The target was a DUF2845 domain-containing protein from Lysobacter, possibly just one domain of it: MFAFTLLAASSAQAAESYAFGNRVLTVGDTAGKLVELAGSPVHKEPVENKFGAHEAERWEFRRDDKTLLVTIRDGKVYQIDEVY

The starting binder was a 124-residue nanobody: EVQLVESGGGLVQPGGSLRLSCAASGFTFERSVMSWVRQAPGKGLEWIGRIYSSGVTLYNPSLKSLVTISRDNSKNTLYLQMNSLRAEDTATYYCAKVDPFAMSGNGLDGLDYWGQGTTVTVSS

Backbone model:
């Protein structure tokens, strides 16, 4: 739960790791481990760098109380975002 | 080249509603991650939220009940709907293009291109 004043509060739900029961996905892990832990994503979309090149993919997973967005770059987990 | 132009600001009474628009050009809007940020007079920047290309949104928890971010990819336009406005919501509102490789846990990070802003005044 977040309670912030209007002055400075900024929060995003980026994480270095995410727990699937007693196992953990960590930035740097393979996309194969992600599929093993989470199954198939409900959506994949390209992520373009500032030059328009397709540098990564963002994989979306639906969880009970949140959406998990995992950015895959070079076959590995680059970024994990939890969206409530 | 990248251009972001906000519109829809103005004077609104407390309890009122307002929808801001951000017209985008110079990049592939439908694949972009976009944010809204505001700055009240004499205050620092406050991140409002971010919308991913899929339409999934992430909000500043303190503003979530006030705002809804949406996008219309066919019109290259980002929207901010604000309801139940209060005097403390008086601010300049900016849209910004997010660099998905420079984002962090701080919603103000990675905002590469900004519009000029549109001013909202909430007053009786």
């Amino acid at each position: 739960m977040f309670a912030f004043t209007l002055l400075a509060a900024s929060s995003a739900q980026a994480a270095e790791s995410y727990a699937f029961g007693n196992r953990v996905l960590t930035v740097g892990d393979t996309a194969g481990k992600l599929v093993e832990l989470a199954g198939s994503p409900v959506h994949k979309e390209p992520v373009e760098n500032k030059f328009g090149a397709h540098e990564a993919e963002r994989w979306e997973f639906r969880r009970d109380d949140k959406t998990l967005l995992v950015t895959i770059r070079d076959g590995k987990v680059y970024q994990i975002d939890e969206v409530y | 080249e990248v251009q972001l132009v906000e519109s829809g600001g103005g004077l609104v009474q407390p309890g009122g509603s307002l929808r801001l628009s951000c017209a985008a050009s110079g990049f592939t809007f439908e694949r972009s991650v976009m944010s809204w940020v505001r700055q009240a007079p004499g205050k620092g920047l406050e991140w409002i939220g971010r919308i991913y290309s899929s339409g999934v949104t992430l909000y500043n928890p303190s503003l979530k009940s006030l705002v809804t971010i949406s996008r219309d990819n066919s019109k290259n336009t980002l929207y901010l709907q604000m309801n139940s406005l209060r005097a403390e919501d008086t601010a300049t509102y900016y849209c910004a293009k997010v660099d998905p490789f420079a984002m962090s846990g701080n919603g103000l990070d990675g905002l590469d291109y900004w519009g000029q802003g549109t001013t909202v005044t909430v007053s009786s």

The site lay mostly on the target's strands, where nonpolar Val47, Leu69 and Val83 mixed with charged Glu45, Glu48, Arg58 and Asp81. Numbering is sequential along each chain, with no antibody scheme applied. All structures and binding effects were computed rather than measured, and may be mistaken.

Trial 1 put isoleucine in place of Pro100 and methionine in place of Gly105, both in the binder's CDR3. As I read the prediction, this was a loss for binding. Pro100 had rested on target Val47, and Gly105 had shared a backbone hydrogen bond with target Ala12. The variant could not be placed reliably, and neither mutation could be blamed alone. The start remained the incumbent, the best design so far and the base for the next trial.

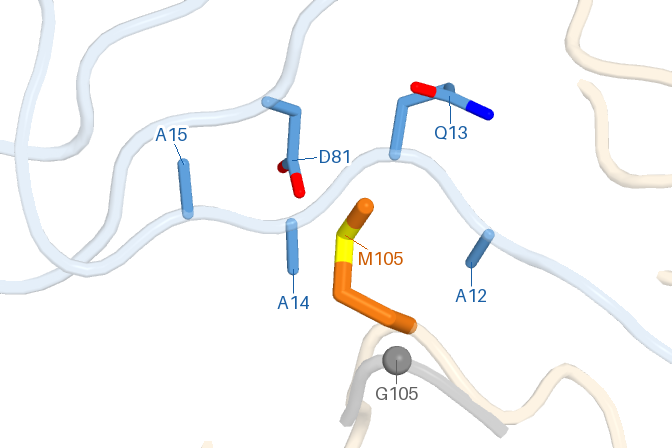
Methionine (orange) in place of Gly105 (gray), overlaid on the earlier pose, with target residues including Ala12 and Asp81 (blue). Here and below, any dashes link polar atoms that lie close in one sampled model; only those that persist from model to model count as bonds in the text.

In trial 2, leucine in place of Phe101 and glycine in place of Asp109 were expected to make binding weaker. In CDR3, Phe101 had nestled among target residues including Val47, Ala56 and Tyr78, while Asp109 had no lasting contact. Losing the ring seemed the likelier cause, but the mutations came together and gave no dependable pose.

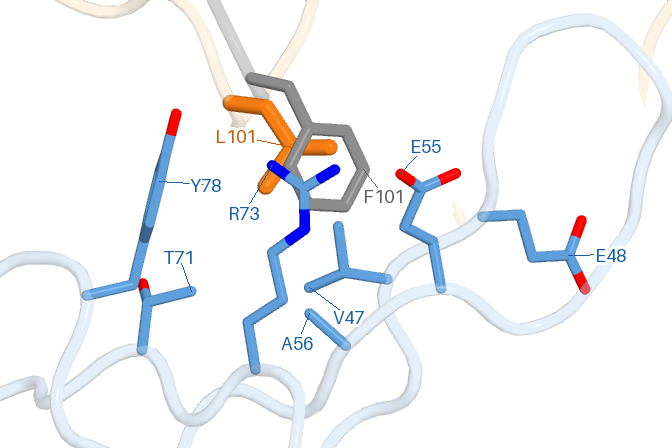
Leucine in place of Phe101, with target Val47, Ala56 and Tyr78.

Trial 3 introduced arginine in place of Val56, and what came back was no real shift in predicted binding. The CDR2 valine had touched target Leu69 and Val83. Arginine kept Val83, hydrogen-bonded to target Thr67 and formed a salt bridge with Glu60, but approached target Arg62, whose like charge may have cancelled the benefit. The incumbent stayed.

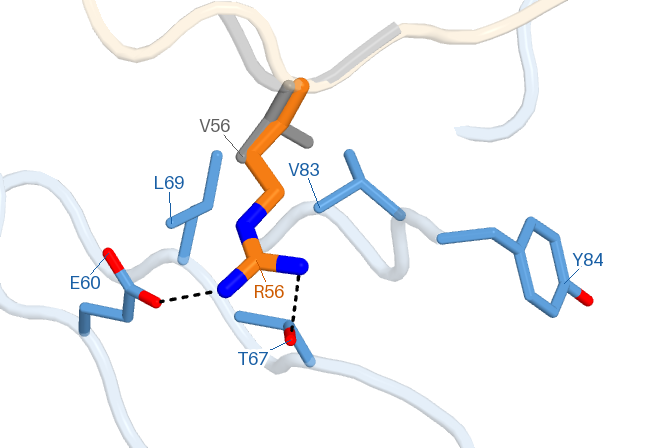
Arginine in place of Val56, with target Glu60, Thr67 and Val83.

Trial 4 combined tyrosine in place of Arg31 with isoleucine in place of Met103, which I read as a predicted gain for binding. In CDR1, Tyr31 gave up arginine's salt bridge to target Glu48 but lay against both Glu48 and Pro46. In CDR3, Ile103 settled against target Gln79, which methionine had only grazed. The pose shifted, adding hydrogen bonds from binder Thr28 to Glu48 and from the Pro100 backbone to Gln79. A closer fit plausibly outweighed the lost charge pair, though neither mutation was isolated. Both entered the incumbent.

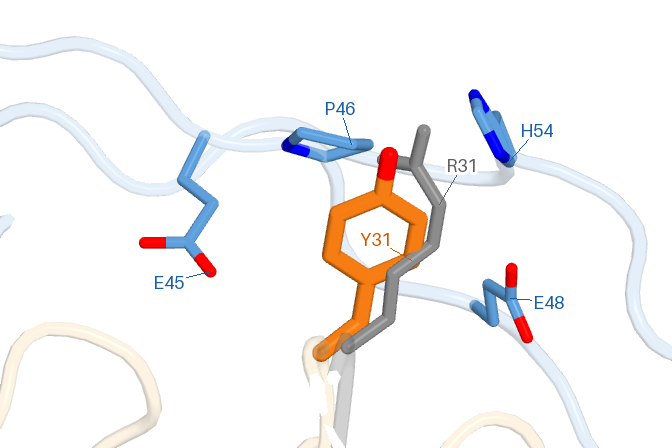
Tyrosine in place of Arg31, with target Pro46 and Glu48.

For trial 5, arginine in place of Leu58 was predicted to weaken binding. This CDR2 leucine had sat against target Ala12 and Val83. No trustworthy pose emerged, so I could only infer that a long, charged side chain suited those nonpolar neighbours poorly.

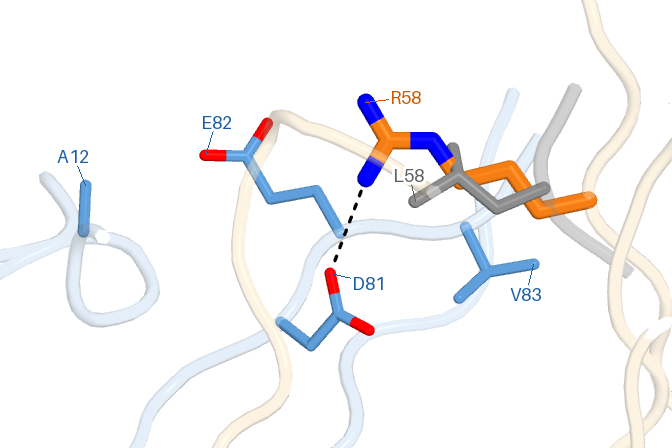
Arginine in place of Leu58, with target Ala12 and Val83.

Trial 6 brought in alanine in place of Leu58, and the result was an improvement in computed binding. Alanine still reached target Ala12 and Val83, and binder Ser54 gained a backbone hydrogen bond to target Glu45. A methyl group apparently sufficed, perhaps letting CDR2 seat more easily. Ala58 was carried forward.

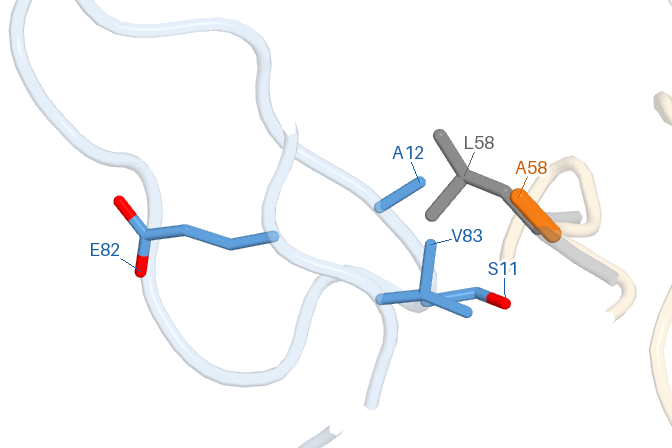
Alanine in place of Leu58, with target Ala12 and Val83.

Trial 7, tryptophan in place of Val33, amounted to a large predicted loss for binding. The CDR1 valine had just brushed target Arg58. The variant had no reliable placement, possibly because the bulky indole found no room.

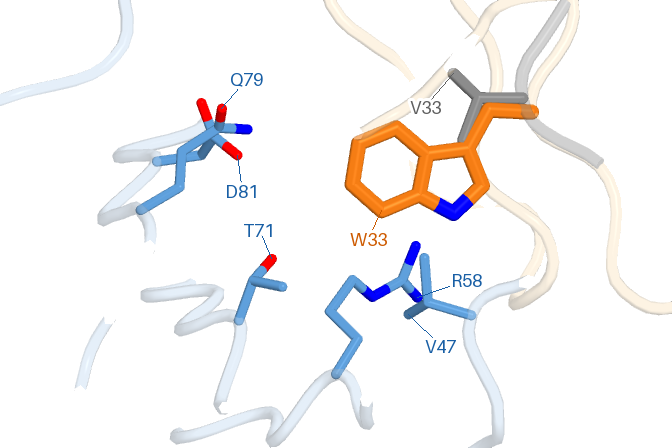
Tryptophan in place of Val33, with target Val47, Arg58 and Asp81.

In trial 8, isoleucine in place of Tyr52 and leucine in place of Ala102 were expected to loosen binding. In CDR2, Tyr52 had covered target Arg58, Leu69 and Val83 and hydrogen-bonded to Asp81; isoleucine kept only Leu69. In CDR3, Leu102 lost alanine's faint contact with target Gln79. The pose moved, giving CDR3 new contacts but parting binder Thr28 from target Glu48 and binder Ala58 from target Ala12. I suspected the missing ring and hydroxyl, though the pairing left that open.

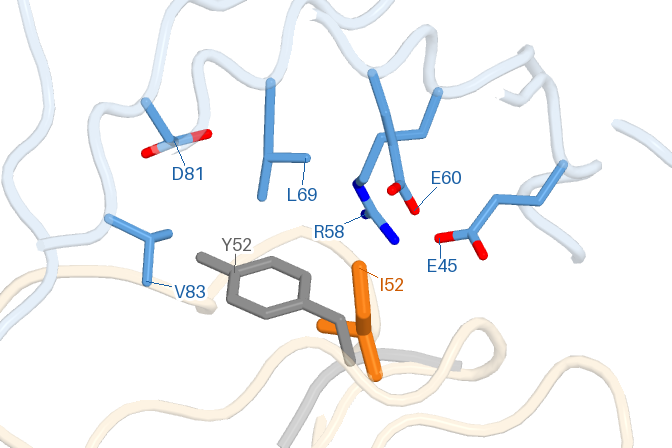
Isoleucine in place of Tyr52, with target Arg58, Leu69, Asp81 and Val83.

Trial 9 introduced phenylalanine in place of Arg50, and modelled binding declined. The CDR2 arginine had lightly touched target Ala12 and Asp81. Phenylalanine found no steady partner, and binder Ile103 lost its backbone hydrogen bond to target Gln79. Positive charge near Asp81 may have mattered more than the light contact suggested.

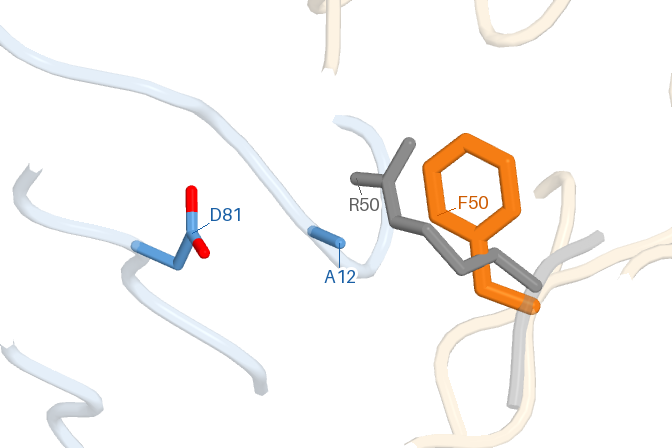
Phenylalanine in place of Arg50, with target Ala12 and Asp81.

Trial 10 put glycine in place of Ser53, by my reading a gain for predicted binding. The CDR2 serine had hydrogen-bonded to target Glu45 and Arg58, whereas glycine held Glu45 through its backbone. The contacts did not explain the gain, though glycine may have eased the loop's turn. Gly53 joined the incumbent.

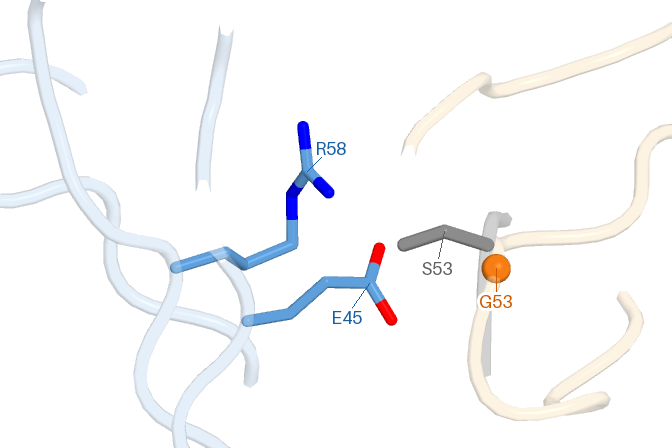
Glycine in place of Ser53, with target Glu45 and Arg58.

In trial 11, aspartate in place of Phe101 was predicted to make binding far weaker. The ring had lain against target Val47, Glu55, Ala56 and Tyr78, with a backbone hydrogen bond to Tyr78. The variant's pose was uncertain, but aspartate presumably removed a broad nonpolar surface and brought negative charge toward Glu55.

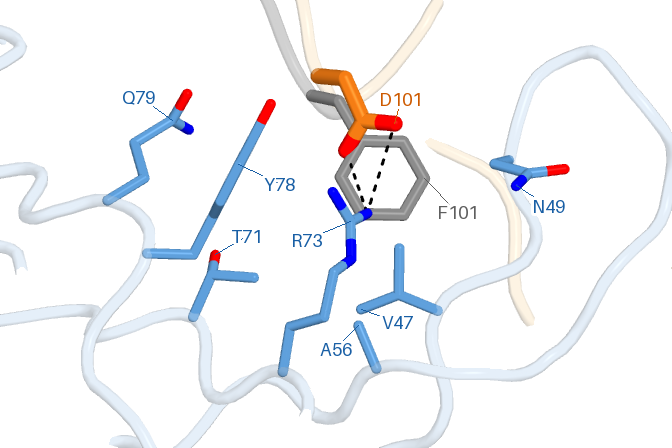
Aspartate in place of Phe101, with target Val47, Ala56 and Tyr78.

With lysine in place of Tyr31, trial 12 gave a steep decline in computed binding. Lysine kept contact with target Pro46 and Glu48 and added a salt bridge to the latter, while binder Lys64 gained a hydrogen bond to the backbone of target Tyr84. However, binder Thr28 and Tyr52 no longer pressed against target Glu48 and Val83, respectively. The ring at 31 seemed to support the wider fit in a way that a charge pair could not.

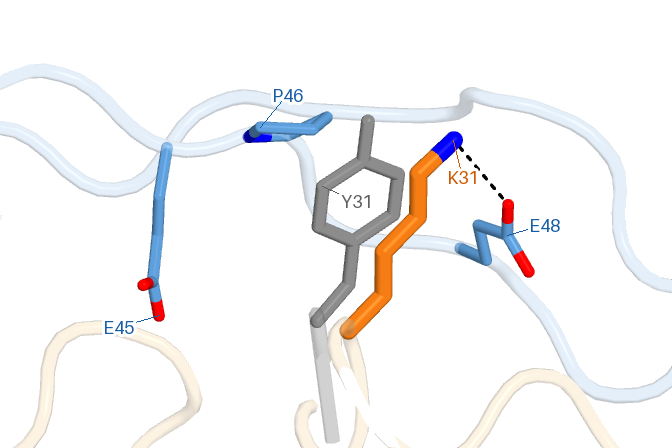
Lysine in place of Tyr31, with target Pro46 and Glu48.

Trial 13 paired leucine in place of Gly53 with arginine in place of Ser54, and I saw a heavy loss for predicted binding. Both CDR2 positions lost their backbone hydrogen bonds to target Glu45, though leucine leaned on that residue. Arginine met target His43 and exchanged serine's hydrogen bond to Glu60 for a salt bridge, close to the like charge of target Arg62. The pose shifted, separating binder Thr28 from Glu48 and binder Tyr52 from Val83. Together the side chains were probably too large for this turn.

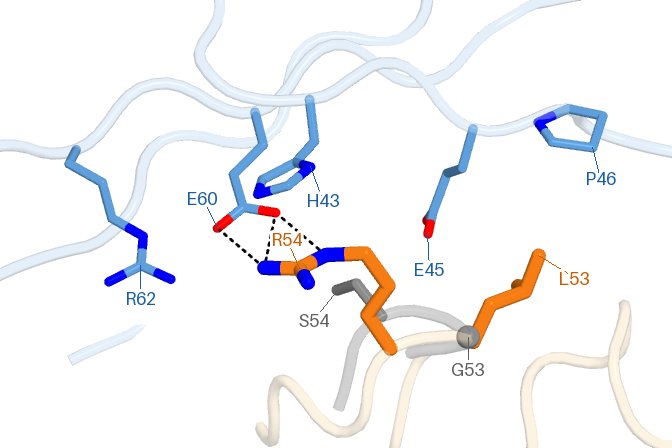
Arginine in place of Ser54 and leucine in place of Gly53, with target His43, Glu45, Glu60 and Arg62.

In trial 14, isoleucine in place of Arg50 and phenylalanine in place of Thr57 were expected to weaken binding greatly. In the incumbent's CDR2, Arg50 now formed a salt bridge with target Asp81; isoleucine made no stable contact. Phe57, like threonine, only skimmed target Val83. Binder Tyr52 lost its hydrogen bond to Asp81, Ala58 traded target Val83 for Ser11, and Thr28 eased off target Glu48. Leaving Asp81 without these partners was a plausible cause, though Phe57 may have contributed.

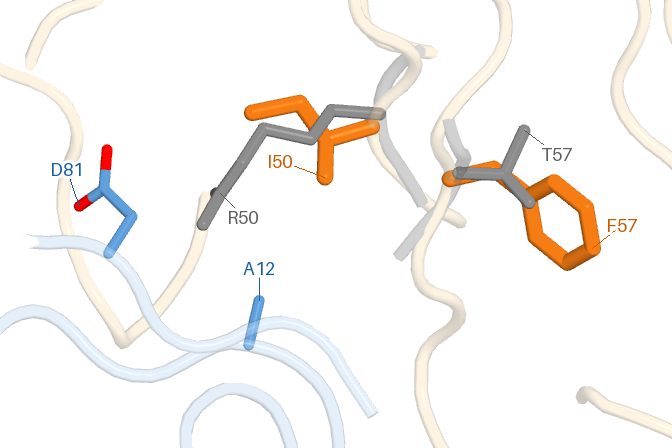
Isoleucine in place of Arg50 and phenylalanine in place of Thr57, with target Ala12 and Asp81.

Trial 15 introduced leucine in place of Val33, and predicted binding fell. Either side chain only grazed target Arg58, but binder Tyr59 lost its backbone-to-backbone hydrogen bond with target Ser11. As with tryptophan, extra bulk here may have disturbed how the binder sat.

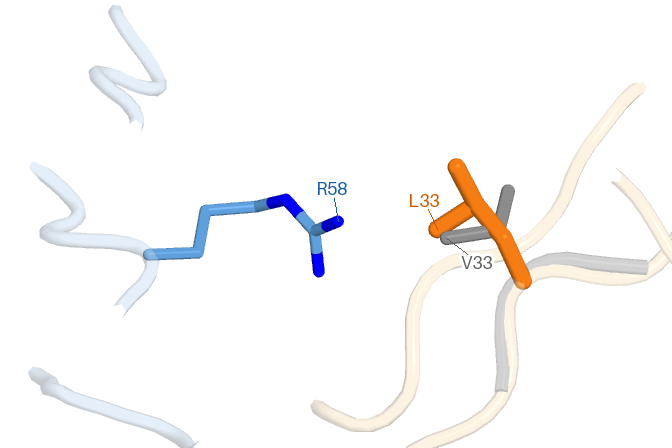
Leucine in place of Val33, with target Arg58.

Trial 16, tyrosine in place of Pro100, registered as a large loss for modelled binding. Tyrosine kept target Val47, reached Arg58 and Thr71, and hydrogen-bonded to Thr71 and Asp81. Yet proline's backbone bond to target Gln79 disappeared, binder Arg50 and Tyr52 lost their links to Asp81, and binder Ala58 left target Val83. The new hydroxyl appeared to displace better partners of Asp81.

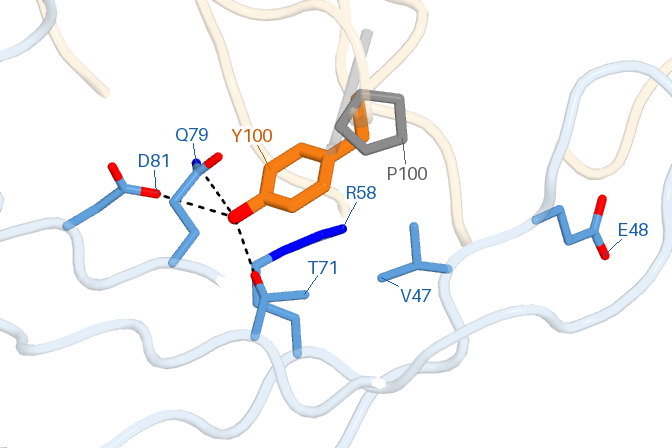
Tyrosine in place of Pro100, with target Val47, Arg58, Thr71 and Asp81.

In trial 17, tyrosine in place of Phe101 and leucine in place of Ile103 were predicted to make binding weaker. Tyr101 kept the ring's neighbours, added target Thr71 and hydrogen-bonded to Glu55, while Leu103 touched target Gln79 and Asp81. However, these positions lost their backbone hydrogen bonds to target Tyr78 and Gln79, and binder Tyr59 lost its backbone pairing with target Ser11. Those bonds may have been worth more than the added contacts, whichever mutation was responsible.

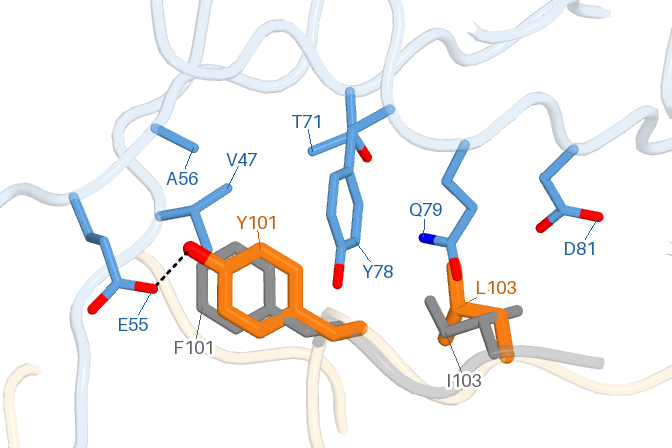
Tyrosine in place of Phe101 and leucine in place of Ile103, with target Glu55, Tyr78, Gln79 and Asp81.

The best design was the incumbent from trial 10, carrying Tyr31, Gly53, Ala58 and Ile103: EVQLVESGGGLVQPGGSLRLSCAASGFTFEYSVMSWVRQAPGKGLEWIGRIYGSGVTAYNPSLKSLVTISRDNSKNTLYLQMNSLRAEDTATYYCAKVDPFAISGNGLDGLDYWGQGTTVTVSS

It was predicted to bind far better than the start, with moderate confidence in the modelled interface.

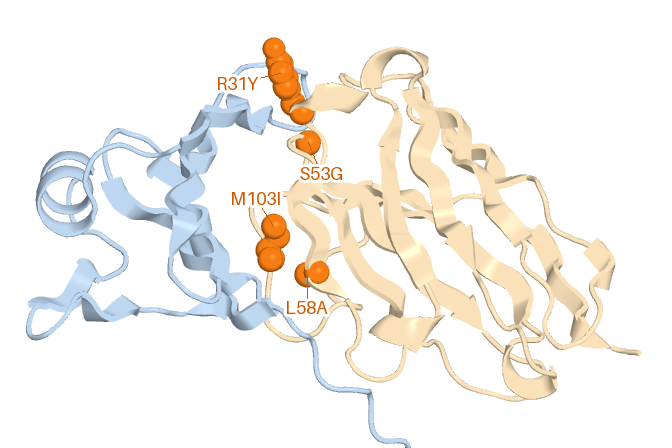
The final complex, with the target pale blue, the binder pale orange and the side chains that differ from the start as orange spheres.

Overall, the predictions favored aromatic binder residues at the main contacts: Tyr31 against target Pro46 and Glu48, Tyr52 across target Arg58, Leu69 and Val83, and Phe101 among target Val47, Ala56 and Tyr78. They favored keeping target Asp81 paired with binder Arg50 and Tyr52. Small side chains suited the nearby binder positions, with valine at 33, glycine at 53, serine at 54 and alanine at 58, while position 56 tolerated arginine. Backbone hydrogen bonds completed the interface, from binder Gly53 and Ser54 to target Glu45, Tyr59 to target Ser11, Phe101 to target Tyr78, and Pro100 and Ile103 to target Gln79. The predictions went against variants that added bulk at 33, 53 and 54, or 100, removed the charge at 50, or placed charge at 58 or 101. New salt bridges and extra contacts brought no predicted benefit when they came beside a like charge or at the expense of this network.